The target was a thioredoxin-dependent peroxiredoxin from Chloroflexota.

Target sequence: MPAIGEKAPDFIATTQSGEPFQLSSLRGQKVVLFFYPKADTPTCTTEACSFRDSYAEIRARSAIVVGVSPDTVTAQAAFHDKHHLPYLLVADADHRVSDLYGVWGTHQVRREDGTEVTYTGVLRTTFIIDEQGVVQRVFPNVDVREHTAEVLSALEQ

Starting minibinder: NNLSGAERAFLQGIIDEYERQRSREFEKVLRYARRNPGLSQLGVDYMEVPVADVFDPKIEAVQRLMQ

Predicted starting complex, target first:
Amino acid sequence: MPAIGEKAPDFIATTQSGEPFQLSSLRGQKVVLFFYPKADTPTCTTEACSFRDSYAEIRARSAIVVGVSPDTVTAQAAFHDKHHLPYLLVADADHRVSDLYGVWGTHQVRREDGTEVTYTGVLRTTFIIDEQGVVQRVFPNVDVREHTAEVLSALEQ
Amino acid sequence: NNLSGAERAFLQGIIDEYERQRSREFEKVLRYARRNPGLSQLGVDYMEVPVADVFDPKIEAVQRLMQ
Repeated sequence: MPAIGEKAPDFIATTQSGEPFQLSSLRGQKVVLFFYPKADTPTCTTEACSFRDSYAEIRARSAIVVGVSPDTVTAQAAFHDKHHLPYLLVADADHRVSDLYGVWGTHQVRREDGTEVTYTGVLRTTFIIDEQGVVQRVFPNVDVREHTAEVLSALEQ
Repeated sequence: NNLSGAERAFLQGIIDEYERQRSREFEKVLRYARRNPGLSQLGVDYMEVPVADVFDPKIEAVQRLMQ
């Protein structure tokens, strides 16, 4: 996982529109790069729509949002269109970008009865990347309820 | 594609029914999470992702017929 002060790994990937996107094309702006497990689940919808609803404030802080999940172009396009998301979604179907950022793996999940099971997939994680492509903040294991507020606060610093 | 309006409406009806079933399963997860407030976000994701994995391929298959 990229650490604070390191260059965010550059990548080229396909977006929800079927068009290529390269992260380094966004130099000159801050990037809120958020990784989520699955397009259009209730939790991922809450997170994506929360960023949408605050997008004017995010843009006022010279930042752009990019979402990443291990979904197909078709699934990301449907998610993007259904919720009118004003930012790019990367279709990371082979989880290559998620691997590059160290957010794909097998995670232990504690159930209510205290037993543990495993979950393989994306750990919900957000990176704030500065105008020069350097990681300024990392939010691992995001709880979506207050996440947009903590992102907006971090973009002010 | 060469689908008639009636054929498109029929296929959309199939998609809508899968989406309703998917939404009902997500609502069960939401109710469970409310009864178990100690669940982590990862615990909720563990329950939500499999619901999507059941229904989303079915929806996508029908969507491809409409493309």

Nothing here was measured at the bench: all structures and effects on binding were computed.

The first trial made the substitution E60->S in helix 2 of the starting binder, the initial template. E60 had only grazed the target's T72 and A75. The calculation strongly disfavored the change. The variant could not be placed reliably on the target, a larger effect than such faint contacts could explain.

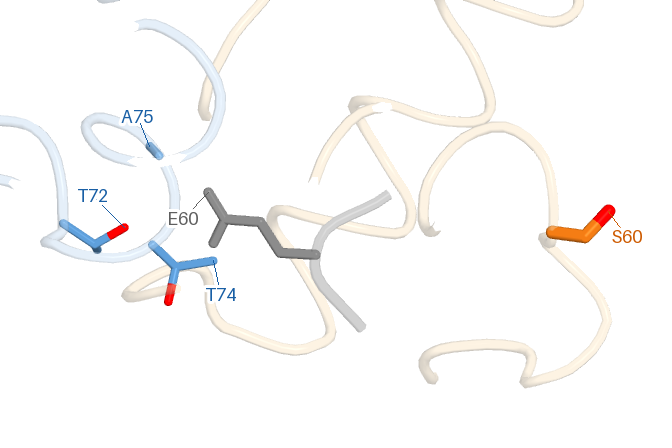
E60->S overlaid on the template's pose near target T72, T74 and A75, with the old side chain gray, the new one orange and target residues blue. The close-ups each come from a single predicted structure, whose polar contacts are dashed; some don't hold up in repeat predictions, and the text doesn't count them.

Trial 2 tested Q63->L, a turn further along helix 2, where the glutamine brushed target T74. Predicted affinity was far lower, and the binding pose became uncertain. Leucine may have suited this polar edge poorly, though the contacts gave little evidence.

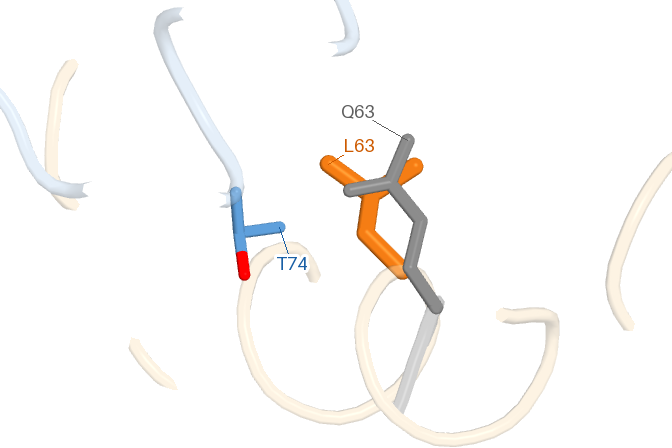
Q63->L overlaid on the template's pose beside target T74.

In trial 3, A52->D replaced a helix 2 alanine that rested against target K38. The modelled interaction got weaker. D52 still met K38 and hydrogen-bonded to the backbone of target T41, while binder D56 gained a salt bridge to K38 but came close to the target's acidic D71. That repulsion, along with the cost of removing water from a carboxylate, may have outweighed the new bonds.

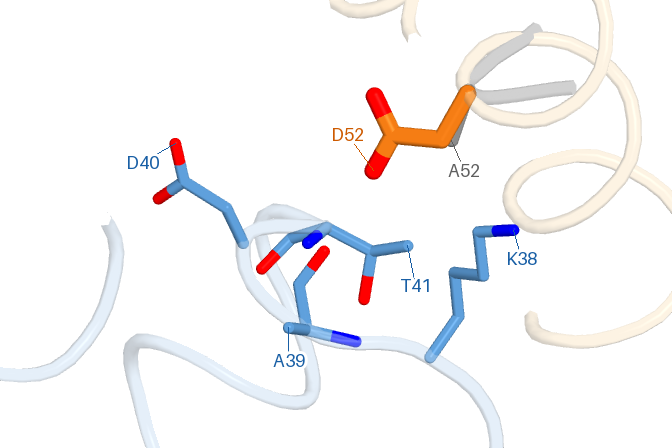
A52->D with target K38, A39, D40 and T41.

Trial 4 made R22->K in helix 1. The arginine formed a salt bridge with target D40, close to the like-charged K82. This variant scored far below the template and had no dependable pose. Since lysine kept the charge, arginine's reach and its broad, hydrogen-bonding guanidinium group probably mattered too.

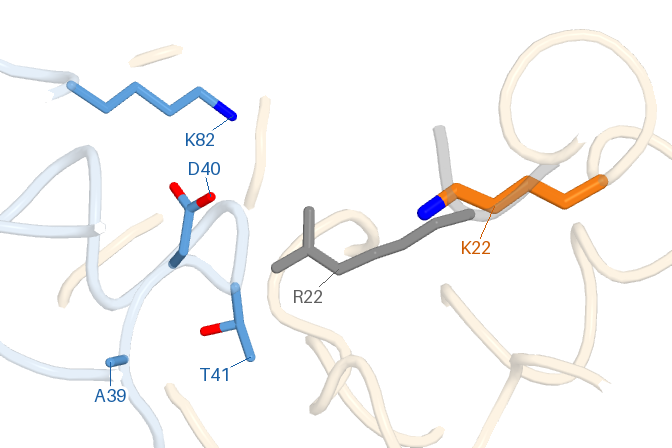
R22->K overlaid on the template's pose near target A39, D40, T41 and K82.

Q41->S followed in trial 5. This helix 2 glutamine lay against target V142, D143 and V144 and hydrogen-bonded to the V144 backbone. The calculation favored the substitution, and the variant became the template. Serine gave up the packing but bonded to the backbone of V142, suggesting that a small polar group could satisfy this loop with less crowding.

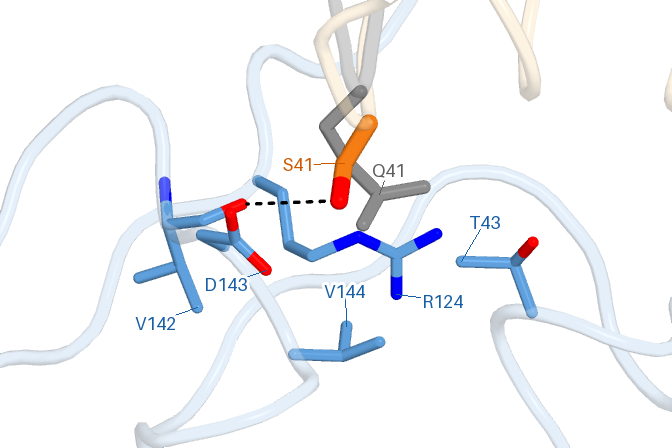
Q41->S with target T43, R124 and V142 to V144.

Trial 6 introduced Y32->H in helix 1, where the tyrosine made only glancing contact with target E112. The change was computed to be highly unfavorable, leaving the binder's placement unresolved. So little contact could not account for this; tyrosine may have helped support the binder's own fold.

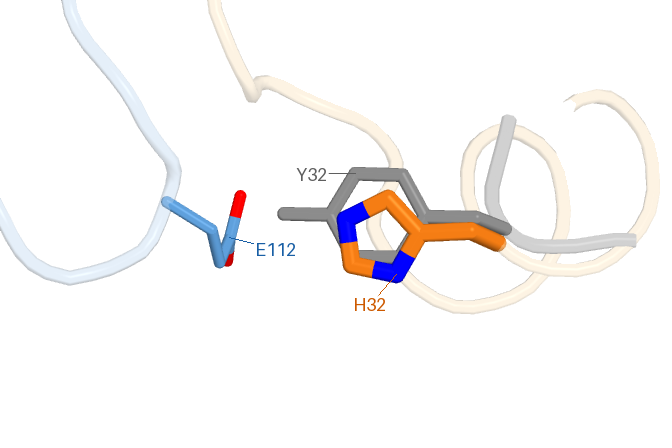
Y32->H overlaid on the template's pose beside target E112.

In trial 7, D56->Y altered a helix 2 aspartate that lightly touched target K38 and A39. The modelled interaction got much weaker. No trustworthy pose emerged, perhaps because an aromatic ring was too bulky to sit beside this target loop.

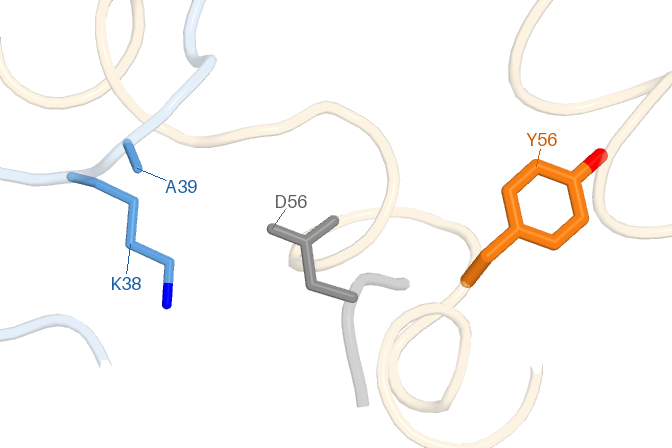
D56->Y overlaid on the template's pose near target K38 and A39.

Trial 8 tried V44->Q in helix 2, at a valine that scarcely reached target T43. Predicted affinity was higher, and Q44 joined S41 in the template. The glutamine hydrogen-bonded to T43, although binder V49 lost its contact with target K38. The gain may have come from a longer side chain that suits a helix better than β-branched valine, and not necessarily from the bond.

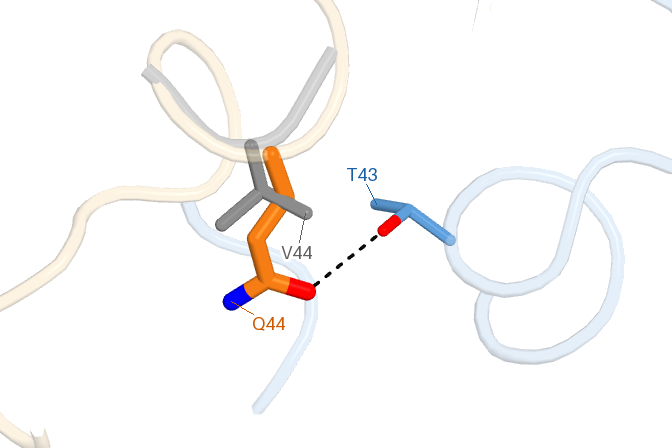
V44->Q beside target T43.

Trial 9 made D56->N, again at the aspartate skimming target K38 and A39. The variant scored above the template and replaced it. N56 hydrogen-bonded to the A39 backbone, binder V49 regained K38, and binder E19 came near the like-charged target D40. Unlike tyrosine, asparagine kept aspartate's size, and it added a hydrogen-bond donor while removing a charge near the target's acidic residues, which plausibly explained the benefit.

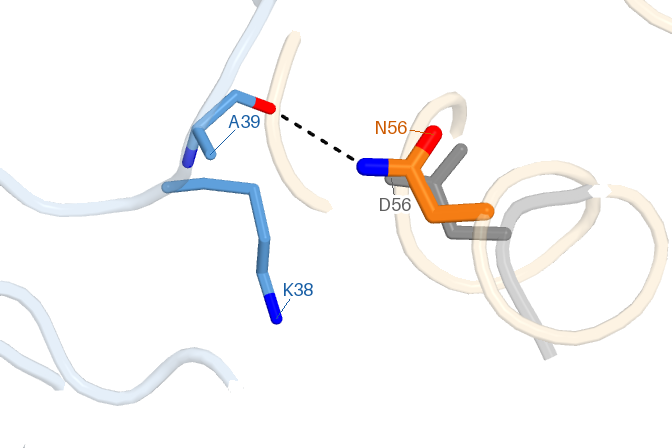
D56->N with target K38 and A39.

In trial 10, F26->V exchanged a helix 1 phenylalanine that lay over target T41 and P42. The calculation disfavored it. Valine reached only P42, and binder R22 lost its salt bridge to target D40. The large ring probably both covered this patch and held helix 1 where the arginine could engage.

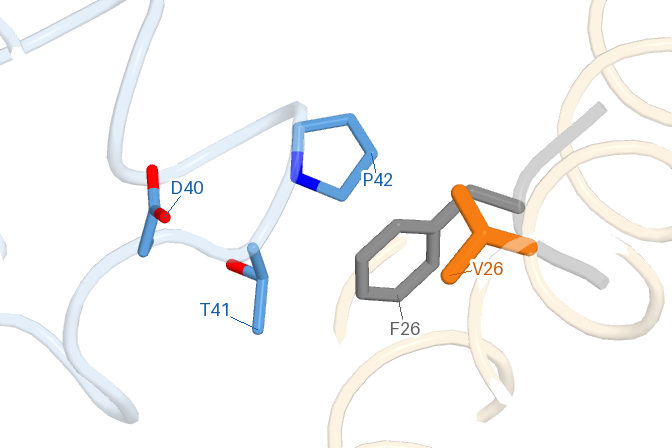
F26->V with target D40, T41 and P42.

Trial 11 placed G38->R in the binder's connecting loop, where glycine had no lasting contact with the target. Predicted affinity was essentially unchanged, and the template stayed. Arginine only brushed target E112, while binder Y46 lost contact with target Y119. An opposite charge nearby apparently offered little without a settled salt bridge.

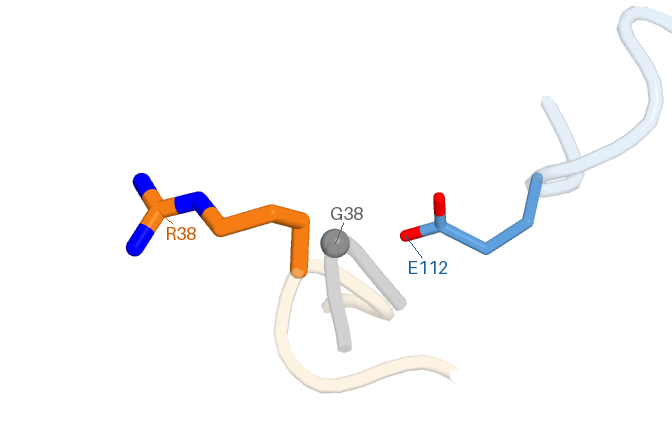
G38->R near target E112.

The neighboring loop residue was changed in trial 12, with L39->Q. The leucine had made marginal contact with target R145. The variant scored level with the template and was not kept. Q39 hydrogen-bonded through its backbone to target E112, but the bond from binder Q44 to target T43 disappeared, so the two effects may have offset each other.

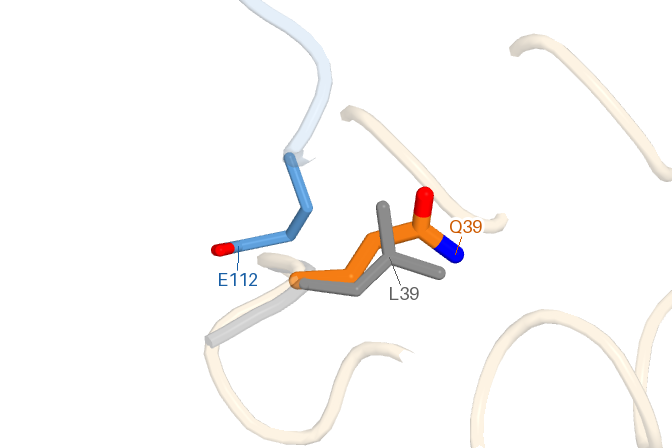
L39->Q near target E112.

Trial 13 examined E17->A, at a helix 1 position with no persistent target contact. The substitution was computed to be neutral and was left behind. Alanine did not engage the target either, as expected away from the interface, and a new contact between binder R64 and target T74 brought no evident benefit.

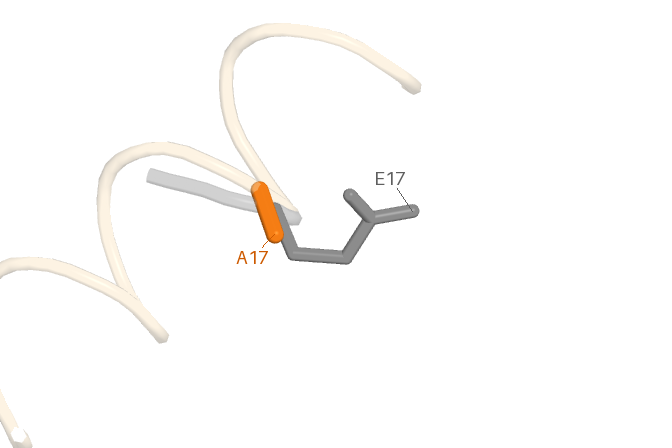
E17->A, with no target residue close enough to be drawn.

In trial 14, Q44->M replaced the glutamine hydrogen-bonded to target T43. The modelled interaction held about steady, and the template retained Q44. Methionine merely grazed T43, so the bond appeared dispensable. This supported the idea that the earlier gain came from exchanging valine for a longer, helix-friendly residue.

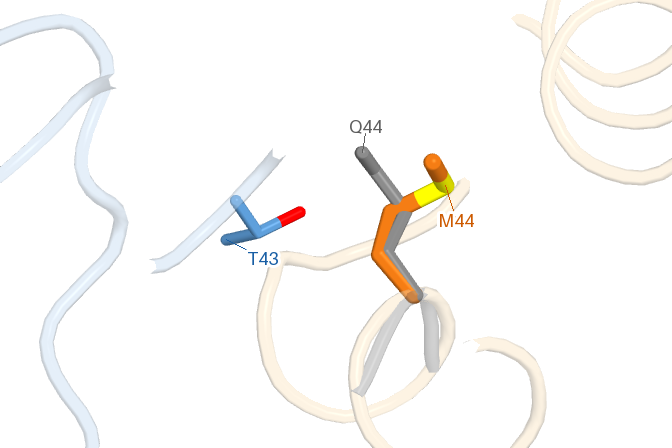
Q44->M beside target T43.

Trial 15 made R22->F, at the arginine paired with target D40 near K82. Predicted affinity fell far below the template's. Phenylalanine found no stable partner, and binder N56 also lost its bond to the backbone of target A39. Together with the lysine result, this suggested that arginine specifically anchored the binder against this loop.

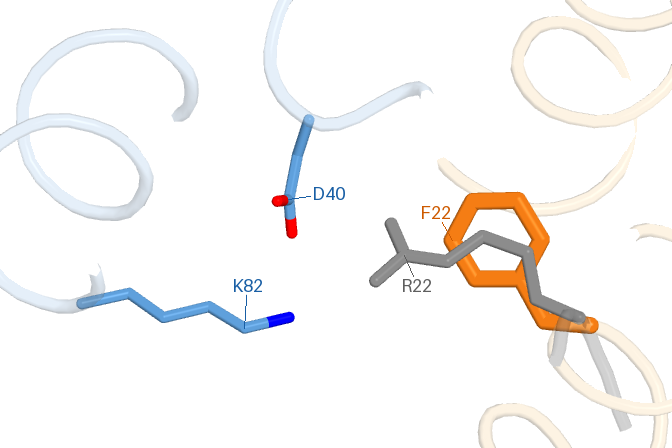
R22->F with target D40 and K82.

Y46->P came in trial 16. This helix 2 tyrosine spread across the target's strand residues V109, V117, T118 and Y119. The change was computed to be unfavorable. Proline kept only V109 and Y119, and binder L42 lost its contact with Y119. Reduced coverage was a likely cause, and proline, lacking a backbone NH, may also have strained the helix.

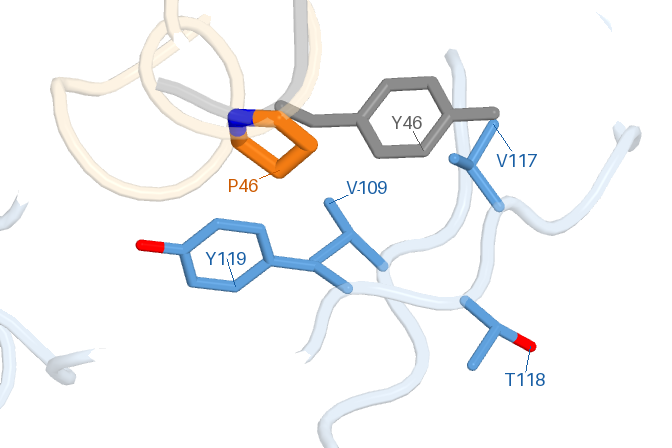
Y46->P with target V109, V117, T118 and Y119.

Trial 17 tested D45->A in helix 2, where the aspartate sat against target P37 and formed a salt bridge with R124. The variant scored below the template. Alanine touched P37 and Y119, binder S41 shifted from the target's V144 toward R124, N141 and V142, and binder L42 and Y46 both lost target V109. The small side chain probably offered too little to replace the salt bridge.

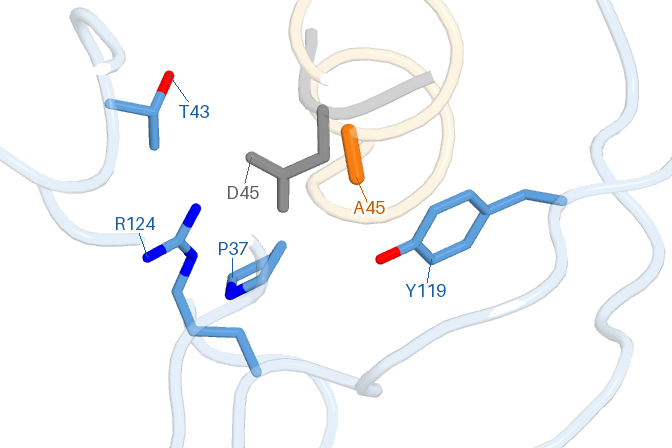
D45->A with target P37, T43, Y119 and R124.

In trial 18, D45->F changed the same aspartate, partner of target P37 and R124. The calculation showed no clear preference, so the template kept D45. Phenylalanine lacked the salt bridge but lay against target P37, K38, T41 and Y119, while binder L42 and Y46 lost their hold on Y119. Broader packing seemed to compensate for the missing charge pair, as alanine could not.

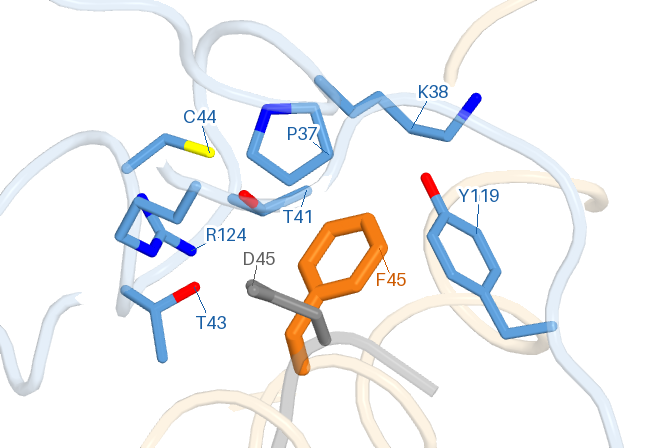
D45->F with target P37, K38, T41, T43, C44, Y119 and R124.

The best design was the template established in trial 9, carrying Q41->S, V44->Q and D56->N. It scored far above the starting binder, and its interface was predicted with confidence.

Final sequence: NNLSGAERAFLQGIIDEYERQRSREFEKVLRYARRNPGLSSLGQDYMEVPVADVFNPKIEAVQRLMQ

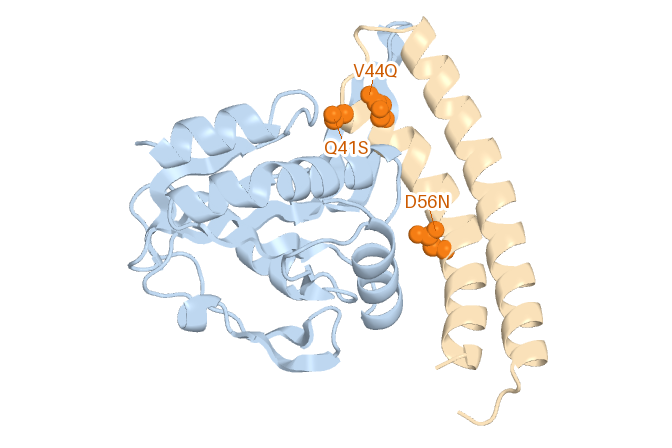
The whole final complex, with the target pale blue, the binder pale orange and side chains that differ from the start as orange spheres.

Overall, the predictions favored a binder that gripped the target's P37 to T43 segment from both helices. On helix 1, this meant arginine at 22 for target D40 and a large ring at 26 over T41 and P42. On helix 2, it meant a small, uncharged residue at 52 against K38, asparagine at 56 for the A39 backbone, and glutamine or methionine over valine at 44. Binder E48 bonded to target T43 and D53 paired with K38, though neither was varied.

Beside that segment, the calculations preferred tyrosine at 46, covering target V109 and Y119 alongside binder L42, and serine at 41 against the V142 to V144 backbone, where it ultimately bonded to V144. Position 45 needed either a salt bridge to target R124 or enough bulk to pack in its place.

The predictions argued against shrinking positions 26 and 45, putting proline at 46, or placing an acid at 52 or a bulky ring at 56. They also favored keeping binder Y32, Q63 and E60, the last of which ended up hydrogen-bonded to target T72: a faint contact did not make a residue safe to replace.